# Antibody Fv designs against an Algoriphagus response regulator receiver domain-containing protein

Target sequence: MNEKLTIFYADDDLDDLEFFKLIIKQIGGNYEVVTHADGLELLEAINNPPPTPYLVFLDINMPKMNGLEVLKKLRESDKFKNLPVIMLSTTKDGPFVKQSLALGANYYVPKSSRFDELKQSIQHSLQMNWETFIPDHSNFTYSSN

Starting Fv, numbered sequentially along each chain: VH: QVQLKQSDAELVKPGASVKISCKASGYTFDRYIMHWVKQKPEQGLDWIGYIIENDFGMKYNEKFKDKVTLTADKSSSTASMHLNSLTSEDSAVYFCKRRYNHIDYWGQGTTLTVSS VL: DILMTQSHKFMSTSVGDRVSITCKASQDIKYKAAWYQQKPGRSPKVLIYSASYRETGVPDRFTGSGSGTDFTLTISNVQSEDLTDYFCQQEYDIFRTFGVGTKLELK

In silico complex, binder last:
């Protein structure tokens, strides 16, 4: 039996949460998705396994605790210091991208307004070897080109 | 930029079926979830269900599962709702809507009158 | 299903007043509540999302508050165009249930 790899995703937009789950289902593979409508819920769930996280996607703009604050708390934890964290956000705003890298995110994925590009960006993120990937200013942000 | 234009009002007889359409214009039809909502006077708003045009998902409120069928056509950027076996309980205004990143886009509504 | 209850179908007020419209969820939905305004013959417009965040273009006189099960939309300095219908909606699950609405009328 193949163990499922658990992807965590936090976003306050229910439609984005639903769409992400359906994209992962369409991509296939041995994944399960745990979604949370805010960052605090994600932190509570991730600290109380099962399931154990394989990869985390974070939206930035969330009420209460935004994605950058969640990222900071994950990196302060000895248990999750090396957990791959991907920012999934509608903005390519330079300050947010720069802060995400400085806080220790592994990757920055702009939310595409096109389905095929969004799916491709998520699929690419699932295929990366995060143990060997070293993010820097030149490679940190997903680009379809 | 996204605009949702719904089909015209319908006056139909009990027992008939009807199709209410919602044509999206703007950049991308298949990136967003299309929701449908029923509104009867003085009874508020009922969520009917959703459909994604790219054909990997739809979900119905159980209350409407046997009444409503949702379809989508990417080539015409049109989502449609089929209502069967109409009764006076189906007389209402029906809306399509899309929400992305806290921005609501609503169709203008389609009034359905079921009258003998 | 999560039920959203607006206990007052009608509320009377005057231009310039402060009015509060309430909504109760049948279970804890945290801050996942929205408020909509609907004028006759038009589609609903979101005013407030996530209990207290104003949608773009919504005047400061509209304020949302509450969490858990109890939510309030407050309109300060009521204007004549505010005398219309208001609905709460839960955004806790995909079913997105609505309240039956509260009509704000001139006293």

All structures and binding outcomes here are computed predictions, not measurements.

## 1. Heavy F56Y

Heavy F56Y leaves predicted binding about level, so the starting design remains the running best. In CDR-H2, Phe56 rests against the target's helical Leu22 and Gln26. Tyrosine keeps only Leu22, and its hydroxyl finds no hydrogen-bond partner.

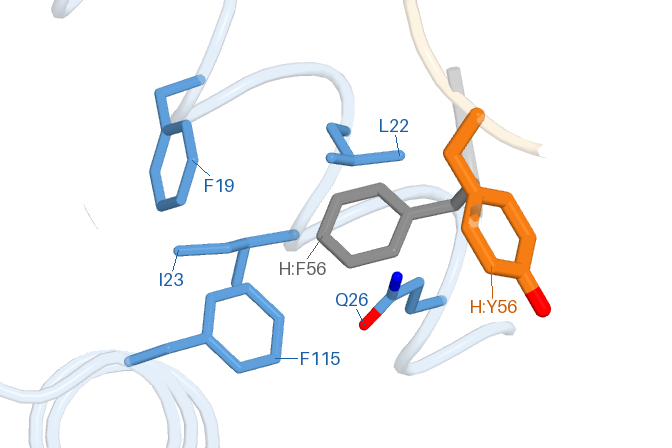
Heavy F56Y near target Leu22 and Gln26, with the old side chain gray, the new one orange and target residues blue. Here and below, any dashes link polar atoms that lie close in one sampled model; a bond that most other predictions lack is treated as absent in the text.

## 2. Heavy Y100E

Heavy Y100E is expected to help and becomes the running best. The CDR-H3 tyrosine lies against target Thr90, whereas glutamate only grazes target Asp13. These contacts do not explain the gain.

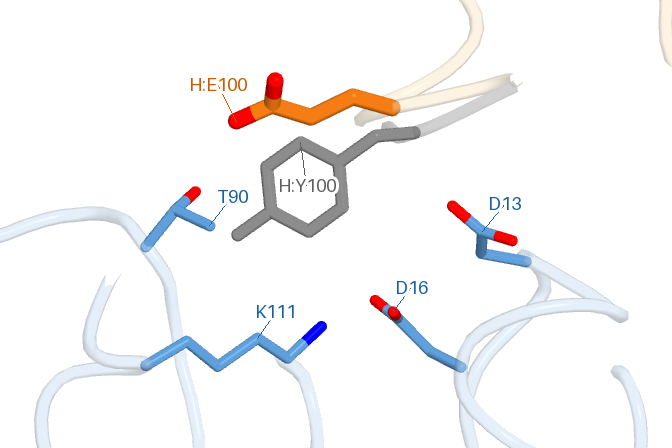
Heavy Y100E with target Asp13, Asp16, Thr90 and Lys111.

## 3. Heavy Y32G/F56L

Heavy Y32G/F56L is predicted to weaken binding and is dropped. Glycine removes CDR-H1 Tyr32's faint contact with target Phe19 and Ser113. Leu56 keeps target Phe115 but gives up Leu22 and Gln26, and heavy Ile33 leaves target Phe19. Reduced hydrophobic burial or a more flexible CDR-H1 could be responsible.

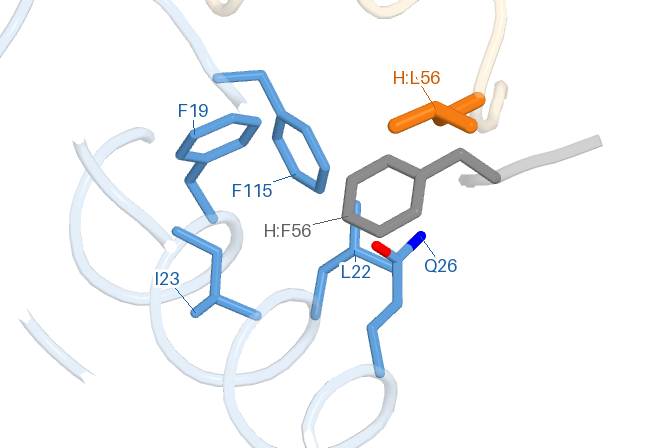
Heavy F56L with target Leu22, Gln26 and Phe115.

## 4. Heavy R31M

With heavy R31M, the Fv is expected to be a weaker binder, so arginine stays. In CDR-H1, Arg31 hydrogen-bonds to the backbone of target Ser112 and lies along Ser113, Arg114 and Leu118. Methionine preserves the packing and adds target Phe115, but loses the hydrogen bond. This suggests that the site needs arginine's polar tip as well as its length.

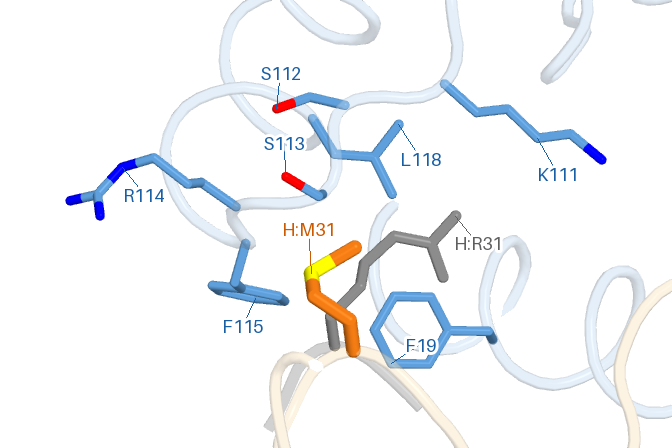
Heavy R31M beside target Ser112 to Phe115 and Leu118.

## 5. Heavy T28G / light Y53K

Heavy T28G / light Y53K comes out far behind in the prediction and is discarded. Glycine loses CDR-H1 Thr28's hydrogen bond to the target Ser113 backbone and its contact with Arg114. In CDR-L2, Lys53 retains target Pro63 but loses tyrosine's packing and backbone hydrogen bond at Lys64. Heavy Asn101 also releases target Asp13. Weakening several sites at once may explain the drop.

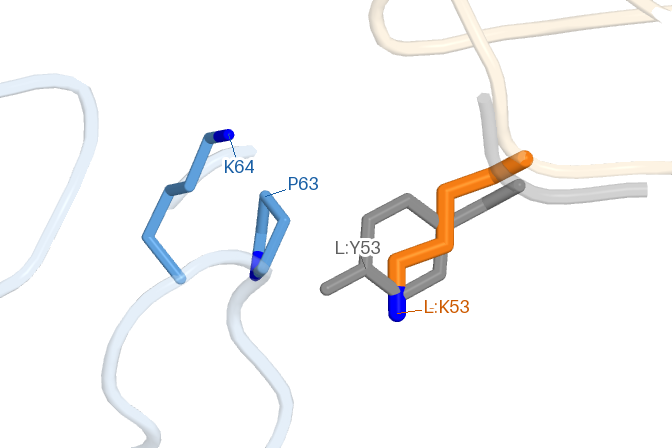
Light Y53K with target Pro63 and Lys64.

## 6. Light K32Y/R96F

Predicted binding hardly moves with light K32Y/R96F, and neither change is kept. In CDR-L1, tyrosine replaces Lys32's salt bridges to target Asp38 and Glu41 with a hydrogen bond to Asp38. In CDR-L3, phenylalanine trades Arg96's salt bridge to target Asp15 for contact with Leu14. The new interactions may offset the lost charge pairs.

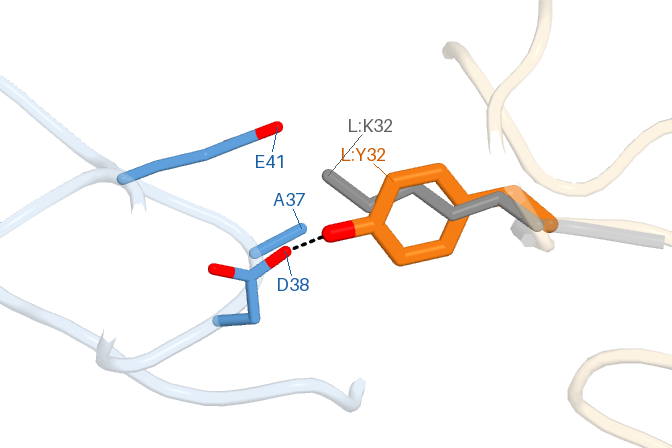
Light K32Y with target Ala37, Asp38 and Glu41.

## 7. Light S52I/I94R

Light S52I/I94R is expected to hurt greatly and is not retained. Position 52 in CDR-L2 only brushes target Lys64 with either side chain. In CDR-L3, Ile94 sits against target Leu14, whereas arginine merely skims Glu18. Heavy Lys59 loses its salt bridge to target Glu18, and heavy Asn101 its hydrogen bond to Asp13. The bulky arginine may disturb this region, although its effect is not isolated.

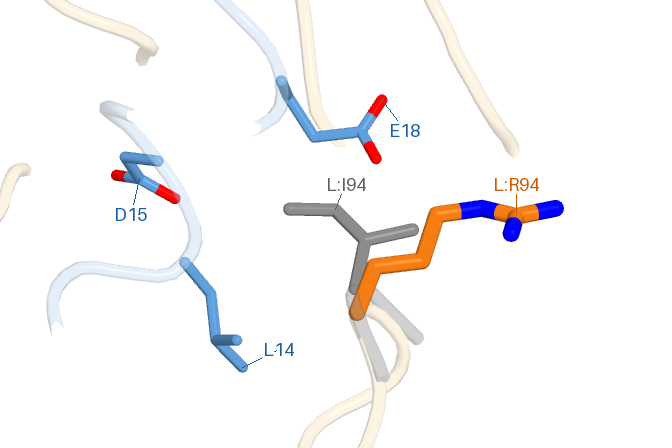
Light I94R with target Leu14, Asp15 and Glu18.

## 8. Heavy F56V / light Y92A

Heavy F56V / light Y92A comes out about even in the prediction, and the running best stands. Valine keeps target Leu22 but loses Gln26 and Phe115, while heavy Ile52 gains contact with Leu22, perhaps compensating. Light position 92, in CDR-L3, is marginal to target Leu14 before and after.

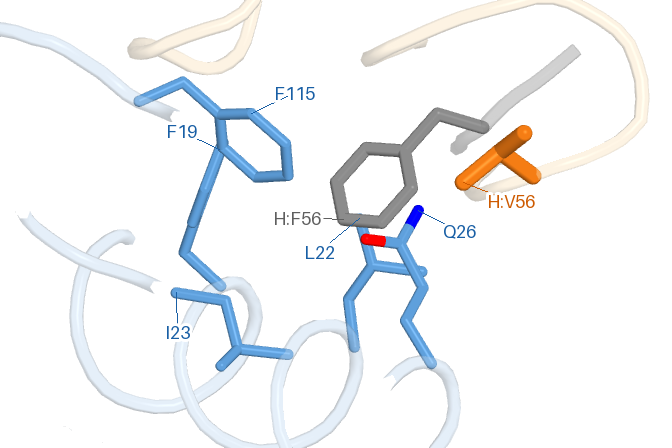
Heavy F56V with target Leu22, Gln26 and Phe115.

## 9. Heavy F56M / light Y31W

Heavy F56M / light Y31W makes little difference to predicted binding and is set aside. Like valine, Met56 retains only target Leu22. In CDR-L1, tryptophan still covers target Asp38 and Lys64 and now reaches Leu40, but forfeits Tyr31's hydrogen bond to Asp38. Gains and losses appear to balance.

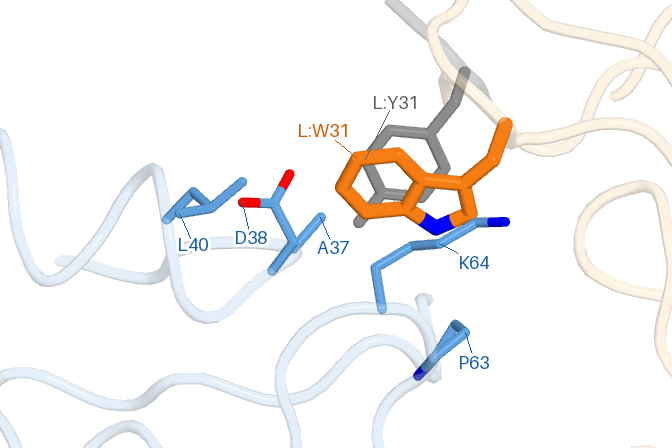
Light Y31W with target Asp38, Leu40 and Lys64.

## 10. Light D93L

Light D93L is expected to bind much like the running best and is not adopted. Both side chains at this CDR-L3 position only skirt target Leu14, so the added hydrophobic surface probably stays exposed.

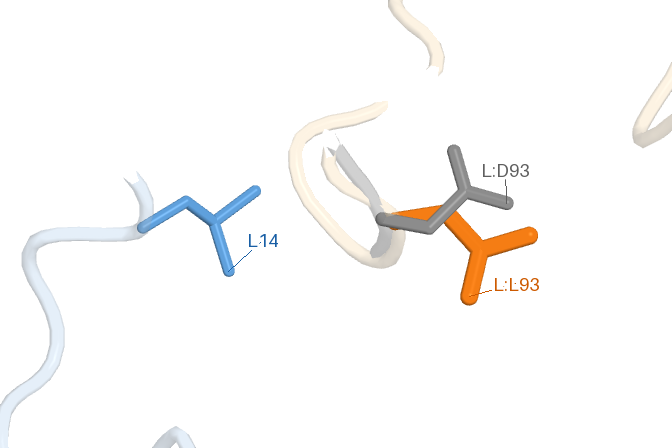
Light D93L with target Leu14.

## 11. Light Y53L/Y92H

The prediction for light Y53L/Y92H is essentially unchanged, and both tyrosines stay. Leu53 loses the packing and backbone hydrogen bond at target Lys64 and only grazes Pro63. His92, like tyrosine, makes slight contact with target Leu14. Tyr53's contacts therefore seem dispensable here, which points toward heavy T28G or the introduced lysine as the problem in design 5.

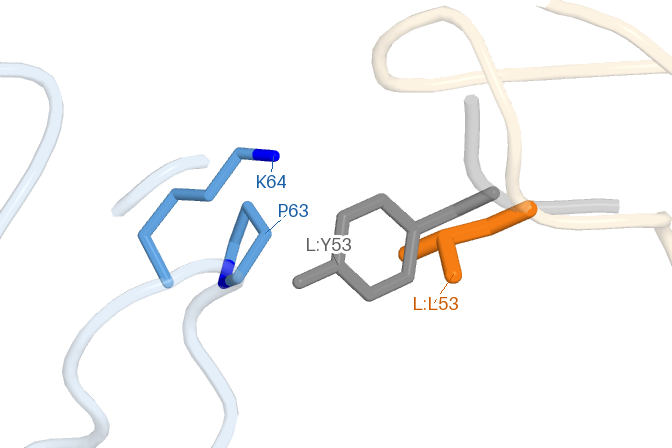
Light Y53L with target Pro63 and Lys64.

## 12. Heavy K59I / light S52G

Heavy K59I / light S52G is predicted to weaken binding sharply and is dropped. Isoleucine removes CDR-H2 Lys59's salt bridge to target Glu18 and makes no lasting contact of its own. Glycine removes Ser52's faint contact with target Lys64. The lost charge pair is a plausible cause, but design 7 also replaces light Ser52, so a role in shaping CDR-L2 is possible.

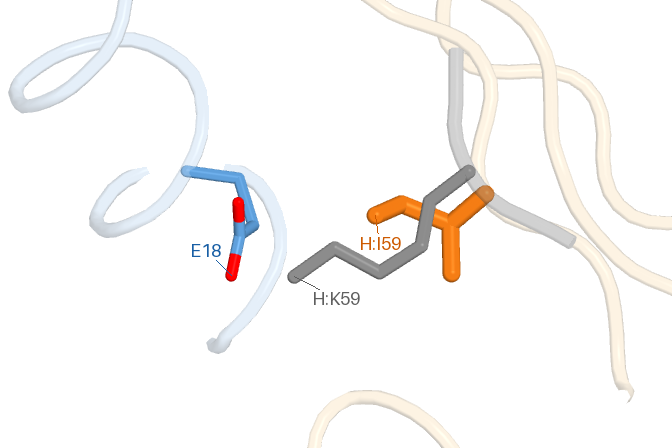
Heavy K59I with target Glu18.

## 13. Heavy E53P/N101K

Heavy E53P/N101K comes out ahead in the prediction and becomes the running best. Position 53 in CDR-H2 makes no stable target contact either way. In CDR-H3, Lys101 keeps asparagine's backbone hydrogen bond to target Asp13, adds salt bridges to Asp11, Asp12 and Asp59, and hydrogen-bonds to the Asn61 backbone.

Placing a positive charge in this acidic cluster probably drives the gain despite nearby target Lys111, although proline may contribute by stiffening its loop. Heavy Lys59 loses its salt bridge to target Glu18, so that pair appears unnecessary in this setting.

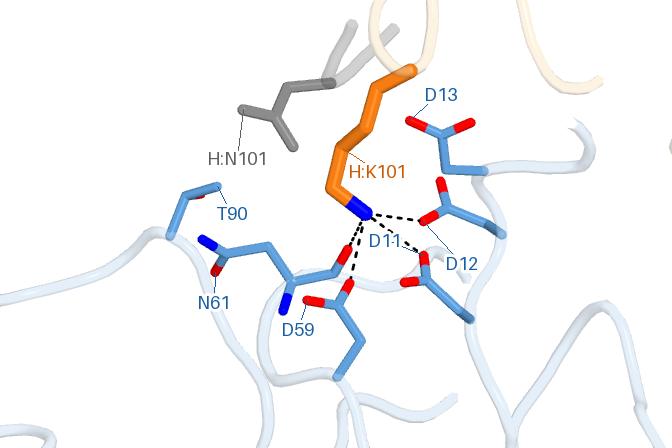
Heavy N101K with target Asp11, Asp12, Asp13, Asp59 and Asn61.

## 14. Heavy T28D / light K30R

Heavy T28D / light K30R is predicted to strengthen binding, and both changes carry forward into the running best. Asp28 exchanges threonine's hydrogen bond to the target Ser113 backbone for one to the Phe115 backbone, and lies against Arg114. In CDR-L1, Arg30 keeps lysine's salt bridge to target Glu41 and adds Asp38, which suits arginine's broad charged tip. Heavy Asp30 and Arg31 also gain contact with target Phe115. Either change could supply the improvement.

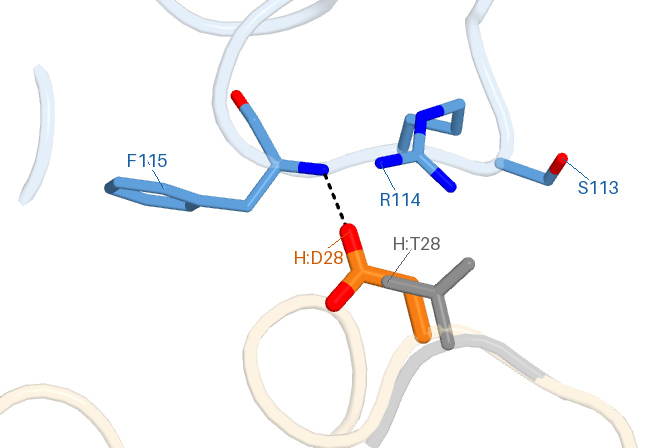
Heavy T28D with target Ser113, Arg114 and Phe115.

## 15. Heavy Y32M / light Y53V

Heavy Y32M / light Y53V is expected to be a much weaker binder and is discarded. Met32 loses tyrosine's faint contact with target Phe19 and Ser113. Val53 loses the hydrogen bond to the target Lys64 backbone and only brushes Pro63. Heavy Asp28 also shifts its hydrogen bond from target Phe115 to Ser113. Since light Y53L is tolerated with similar losses, and design 3 also replaces heavy Tyr32, that tyrosine may support CDR-H1.

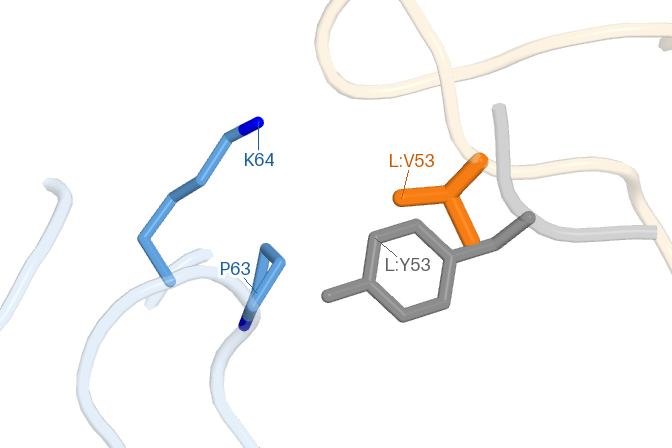
Light Y53V with target Pro63 and Lys64.

## 16. Heavy D104E / light I94M

Heavy D104E / light I94M has no clear effect on predicted binding, and the running best is kept. Position 104 in CDR-H3 stays clear of the target. Met94 keeps isoleucine's contact with target Glu18 and adds Leu14, but heavy Asn54 and Phe56 lose target Phe115 and Phe19, respectively, perhaps cancelling any benefit.

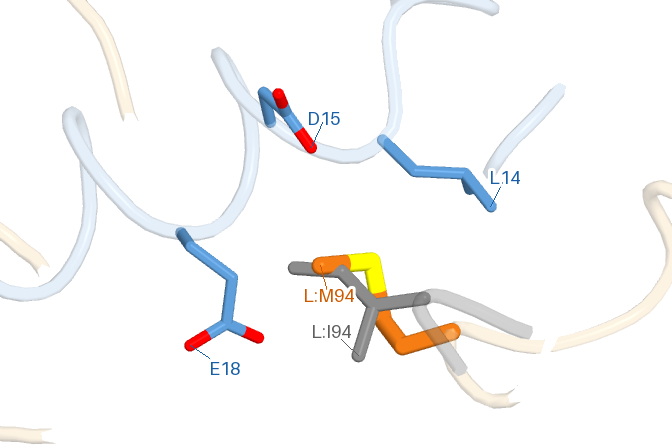
Light I94M with target Leu14, Asp15 and Glu18.

## The final design and what the target wants

Design 14 is the overall best, carrying heavy T28D/E53P/Y100E/N101K and light K30R. It is expected to be a far stronger binder than the start, and its interface is modelled with confidence.

Final sequence: VH: QVQLKQSDAELVKPGASVKISCKASGYDFDRYIMHWVKQKPEQGLDWIGYIIPNDFGMKYNEKFKDKVTLTADKSSSTASMHLNSLTSEDSAVYFCKRREKHIDYWGQGTTLTVSS VL: DILMTQSHKFMSTSVGDRVSITCKASQDIRYKAAWYQQKPGRSPKVLIYSASYRETGVPDRFTGSGSGTDFTLTISNVQSEDLTDYFCQQEYDIFRTFGVGTKLELK

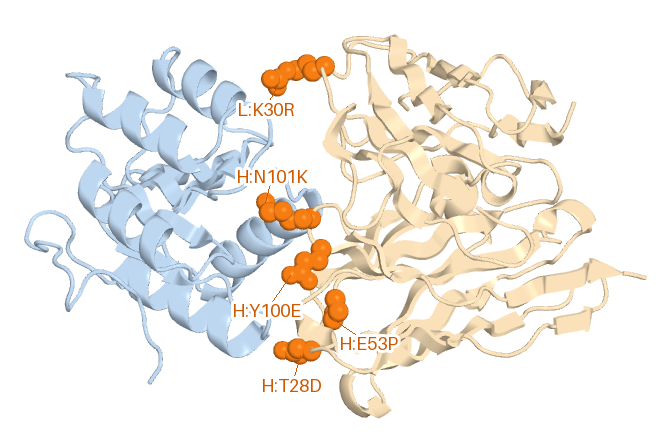
The final complex, with the target pale blue, the binder pale orange and side chains that differ from the start as orange spheres.

The predictions favor positive charge facing the target's acidic patches: lysine at heavy 101 for Asp11, Asp12 and Asp59, and arginine at light 30 for Asp38 and Glu41. Light Lys32 joins the latter patch and light Arg96 pairs with target Asp15, although aromatic residues are tolerated when both are replaced together.

Along target Ser112 to Phe115, the predictions favor side chains that hydrogen-bond to the backbone, namely arginine at heavy 31 and aspartate at heavy 28. Heavy Ile33, Ile52 and Phe56 provide hydrophobic cover around target Phe19 and Leu22, with tyrosine, valine or methionine also tolerated at 56. Light Tyr31 and Tyr53 cover target Pro63 and Lys64, and each accepts a suitable hydrophobic replacement. Glutamate is preferred to tyrosine at heavy 100, for reasons the contacts do not reveal.

The clearest change to avoid is methionine at heavy 31. On evidence from paired changes only, the predictions also discourage glycine at heavy 28, isoleucine at heavy 59, lysine or valine at light 53, arginine at light 94, and replacing heavy Tyr32 or light Ser52, even though those last two scarcely contact the target.